# A nanobody against a Uma2 family endonuclease

An isoleucine sits at the end of a helix, just where the chain turns into a proline-containing loop. It marks our site on the target, a Uma2 family endonuclease from the PVC group of bacteria.

Here is the target: MPSLLDKEPVRRAALKVTVDQYHAMGAAGVISERTELLRGVIVEKMGKSPLHSCACQIIHDLMLAIIPTGLQLRRGQPITLEDSEPEPDLALVEGGPADFLHRHPSSALLVVEVAVSSEDLDREKAAIYASGGIPEYWLVLPAERRVEVHLAPQNGAYTTVRPLGEAEALQPAALPGTSIPVRSILPP

And here is the starting nanobody: QVQLQESGGGLVQPGGSLRLSCTASESISSFLIMGWYRQISGKERELVARIWSANGRTDYSDSVKGRFTITRDNTKNTVYLQMNSLKRGDTAVYYCNALGILRDRLQHIWGQGTQVTVSS

That isoleucine is the target's I66. Numbering runs sequentially along each chain, without an antibody scheme. Every structure and outcome here is computed, and none has been checked by experiment. Each variant is compared with the template, our best design so far.

## L99F/D104Q

We begin in CDR3, where L99 rests on target A65 and D104 forms a salt bridge with target R183. The pair of replacements is predicted to be very damaging. The nanobody has no reliable placement; added bulk, lost charge or both could be responsible.

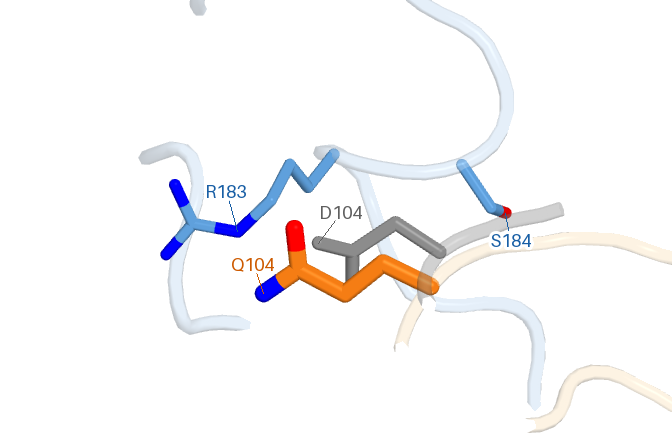
D104Q near target R183 and S184, laid onto the template's pose, with the old side chain gray, the new orange and target residues blue. Each close-up shows one of several predicted models, with close polar atoms joined by dashes; the text counts only contacts that most of the models share.

## W52R

In CDR2, W52 lies against target I66, I67 and P68 and hydrogen-bonds to the I66 backbone. Arginine is predicted to impair binding. The pose becomes uncertain, perhaps because a flexible, charged chain poorly matches this nonpolar patch.

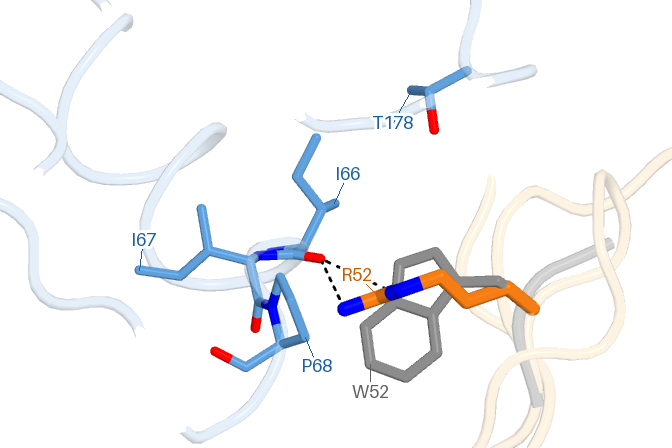
W52R beside target I66, I67, P68 and T178.

## A54V/R105T

The binder's A54 sits against target G177, while R105 grazes the target's tail around R183 to P188. We expect a much weaker binder. No clear pose emerges. Valine may crowd the loop, though we cannot separate the two replacements.

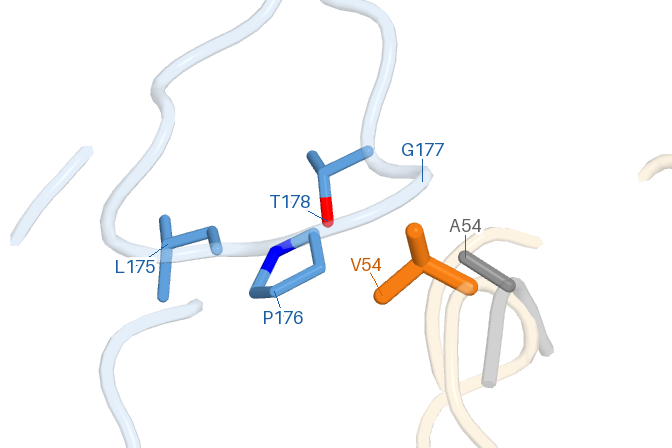
A54V on the template's pose, near target L175 to T178.

## W52F/L99N

This variant changes both W52, by target I66 to P68, and L99, on target A65. It is predicted to be very harmful, and its placement is unresolved. Phenylalanine lacks the ring NH, and asparagine puts a polar group by a methyl; either might matter.

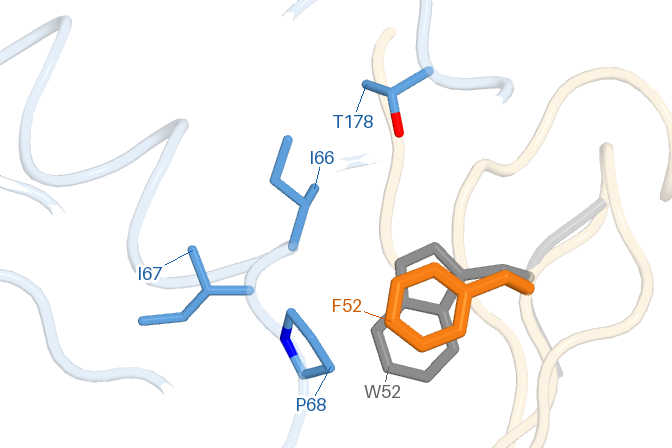
W52F beside target I66, I67, P68 and T178.

## A54G

Now we remove only the A54 methyl that meets target G177. This is predicted to improve binding. G54 just brushes target P176 and G177, while the binder's N55 gains contact with P176. Glycine's small size or flexibility may let the loops fit together better. A54G enters the template.

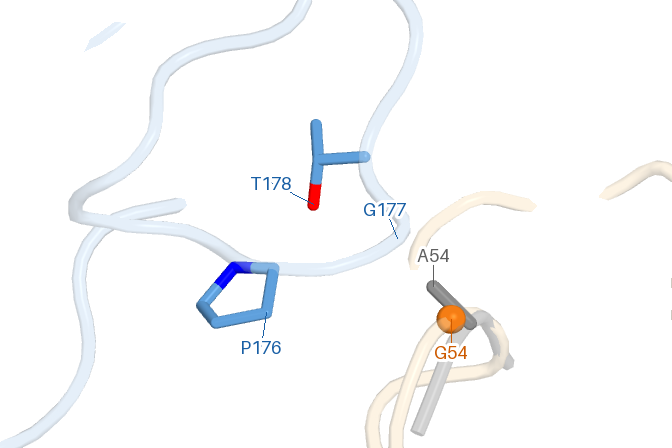
A54G beside target P176, G177 and T178.

## G54L/D59S

G54 skims the target's P176 and G177; D59 touches target P68 and T69 and hydrogen-bonds to T69's backbone and side chain. The prediction is a far weaker binder, without a dependable pose. Leucine may need too much room, and serine may fall short of T69.

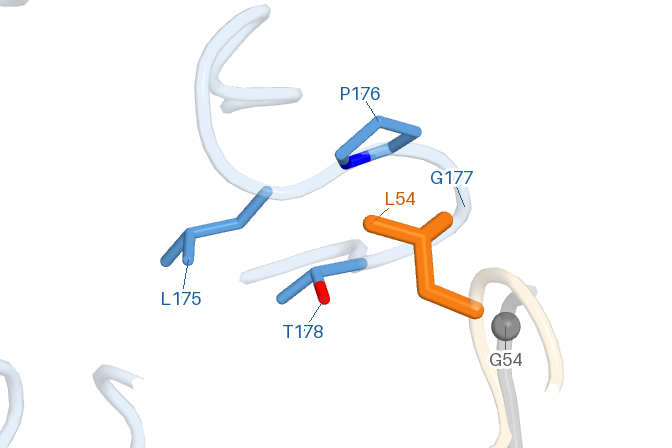
G54L on the template's pose, near target L175 to T178.

## W52A/N55S

Here we shorten W52, which covers target I66 and P68, and N55, which touches target P176. The combination is predicted to be harmful. A52 makes no lasting contact, the likely cost. New contacts apparently fail to compensate: S55 forms a backbone hydrogen bond with target P176, L32 meets target I66, and R50 bonds to the target's A65 backbone.

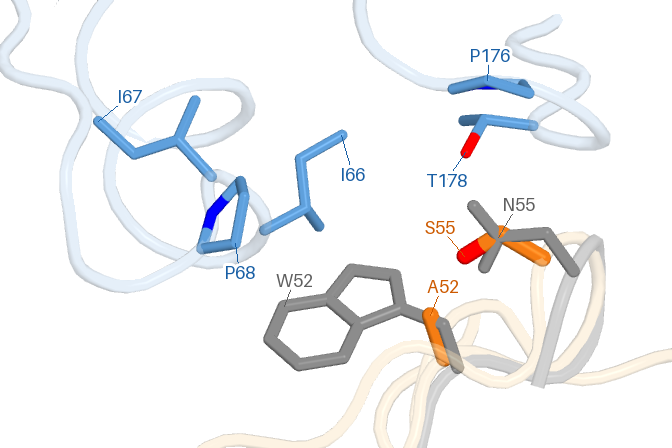
W52A/N55S with target I66, I67, P68, P176 and T178.

## R50K/L106N

The binder's R50 hydrogen-bonds to the backbone of target I67, and L106 leans on target L62. These replacements are predicted to impair binding severely. With no trustworthy pose, we can only suspect lysine's shorter reach or the loss of a hydrophobic partner for L62.

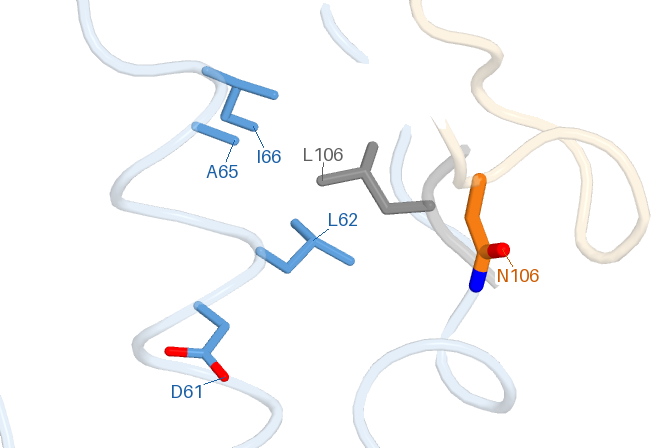
L106N on the template's pose, near target D61, L62, A65 and I66.

## N55S

Next, N55, resting on target P176, is replaced alone. Serine is predicted to be tolerated, with essentially no change. It only grazes P176, so the asparagine's contact seems dispensable, which points to W52A as the problem in the earlier pair. The template stands.

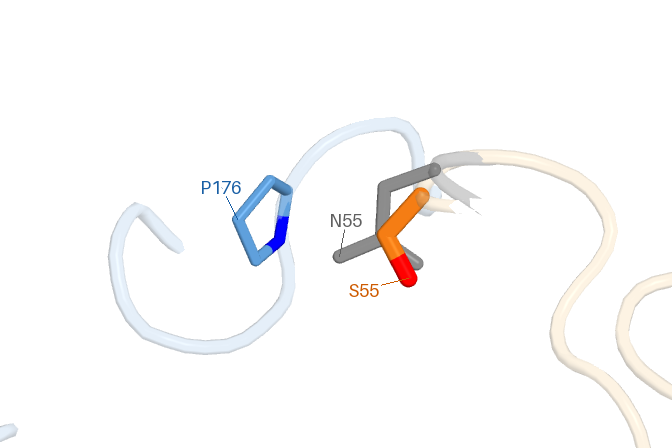
N55S beside target P176.

## R50I/R57M

Two binder arginines reach the target's backbone: R50 at I67, and R57 at T69, where it also lies on P68. This variant is expected to be a much weaker binder. Its position is uncertain, plausibly because neither new side chain can donate a hydrogen bond.

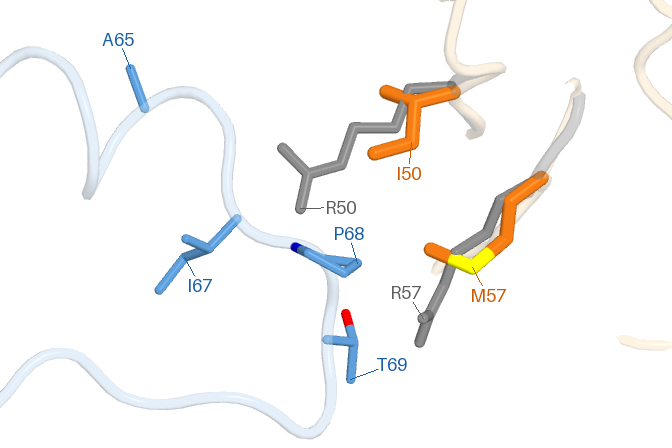
R50I/R57M on the template's pose, near target A65, I67, P68 and T69.

## W52M

We return to W52, with its grip on target I66 and P68. Methionine is predicted to be highly damaging, and no convincing pose remains. Hydrophobicity alone seems insufficient; tryptophan combines a broad ring with a hydrogen-bond donor. The contacts do not explain why methionine fares worse than alanine.

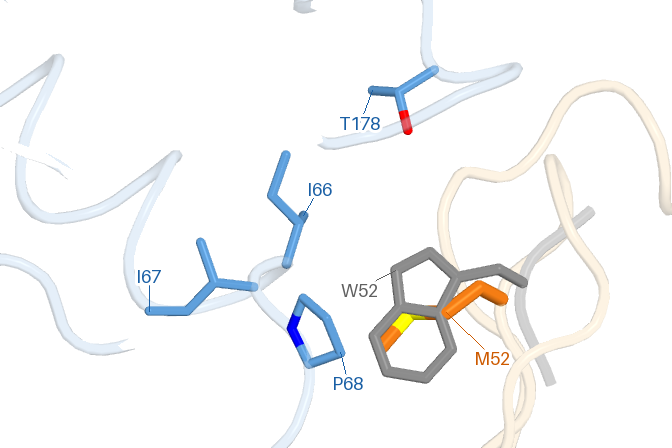
W52M beside target I66, I67, P68 and T178.

## I101G

In CDR3, I101 nestles against target I180, P181 and S184. With glycine, we expect a far weaker binder. The complex has no well-defined arrangement, probably because a hydrophobic anchor is gone and the loop is looser.

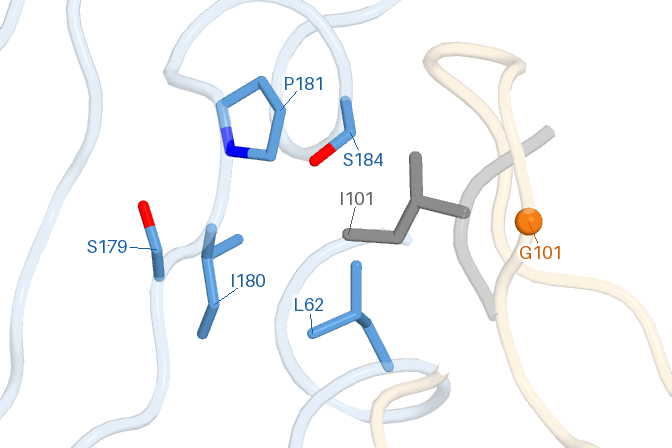
I101G on the template's pose, near target L62, S179, I180, P181 and S184.

## I33T/G54N/R57Q/I101Y

These replacements span all three CDRs. I33 meets target I66, G54 skims target G177, R57 holds target P68 and T69, and I101 touches target I180 and P181. Together they are predicted to be very harmful. The pose is unreliable, and no single replacement can take the blame.

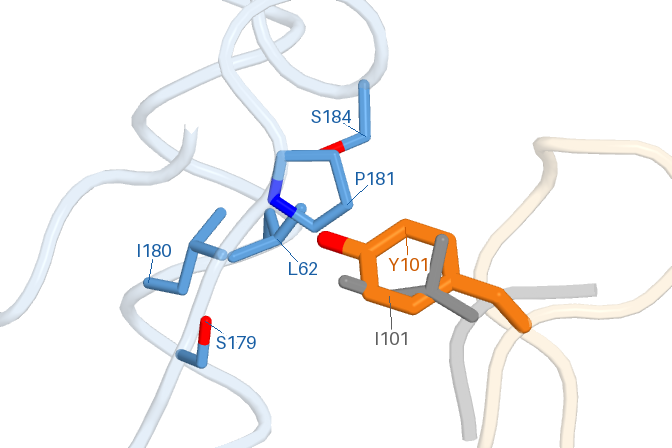
I101Y on the template's pose, near target L62, S179, I180, P181 and S184.

## R50P/N55S/R57Y/R105Y

R50 and R57 bond to the target's I67 and T69, N55 touches its P176, and R105 brushes its tail. Binding is predicted to be badly impaired, with no credible placement. Since N55S alone is predicted to be harmless, suspicion falls on the arginine replacements, including a proline that could distort its strand.

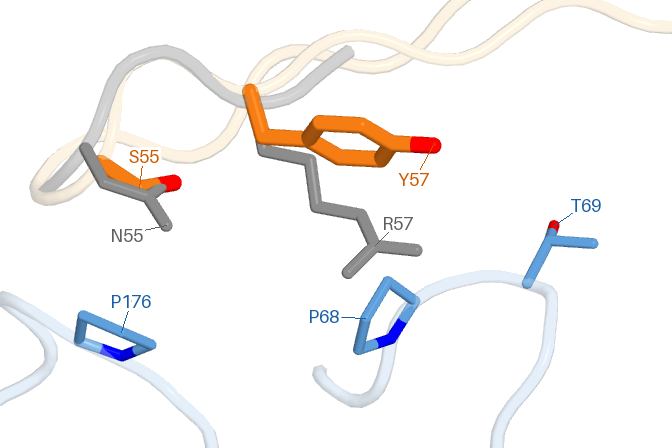
R57Y/N55S on the template's pose, near target P68, T69 and P176.

## L32I/N55S

In CDR1, L32 only grazes target I66, T178 and S179; N55 again starts on target P176. This variant is expected to be a stronger binder. I32 now sits firmly against I66 and T178, while S55 brushes P176. D59 loses its packing on target T69, and I101 on target S184. Because N55S alone makes little difference, isoleucine's branched shape probably supplies the gain. Both replacements join the template.

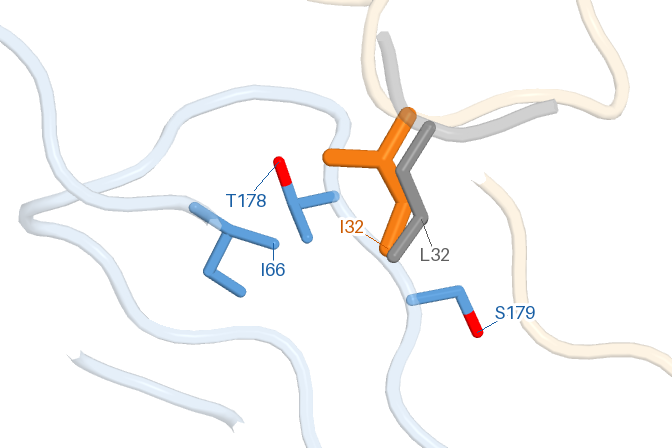
L32I beside target I66, T178 and S179.

## M34I/L99V/G100A/L102I

Of these binder residues, only L99 has a steady target contact, at A65. The set is predicted to be advantageous and becomes the template. V99 lightly touches target I66, L106 gains target A65, and W52 loses its packing on I66. I34, A100 and I102 stay clear of the target. They may help shape the loops, but the contacts do not settle which replacement matters.

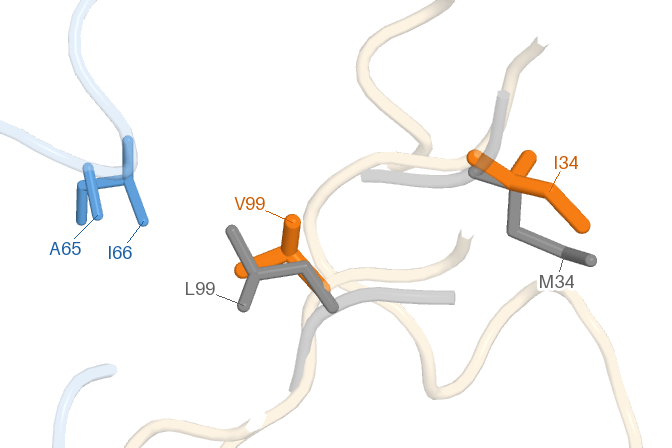
L99V/M34I with target A65 and I66.

## What this target wants

Our best design carries L32I/M34I/A54G/N55S/L99V/G100A/L102I and is expected to be a much stronger binder than the start, with a confidently modelled interface.

Its sequence is: QVQLQESGGGLVQPGGSLRLSCTASESISSFIIIGWYRQISGKERELVARIWSGSGRTDYSDSVKGRFTITRDNTKNTVYLQMNSLKRGDTAVYYCNAVAIIRDRLQHIWGQGTQVTVSS

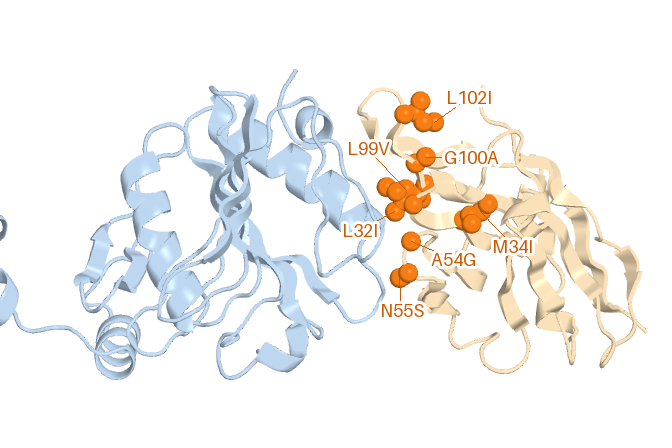
The final complex, with the target pale blue, the binder pale orange and side chains that differ from the start as orange spheres.

The predictions favor aliphatic side chains on the target's nonpolar surface: I32 and I33 around target I66, I101 on target I180 and P181, and L106 on target L62 and A65. They favor tryptophan at binder position 52, covering target I67 and P68 while bonding to the I66 backbone, and glycine at 54, beside the target's P176 loop. Position 55 accepts asparagine or serine.

Polar contacts complete the modelled interface: R57 and D59 bond to target T69, and D104 pairs with target R183. These residues, like I33, L106 and R50, change only in combinations, so the case for keeping each is less certain.

Above all, the predictions argue against replacing W52 or stripping the side chain from I101. More tentatively, they disfavor bulk at binder position 54 and large or polar residues at 99.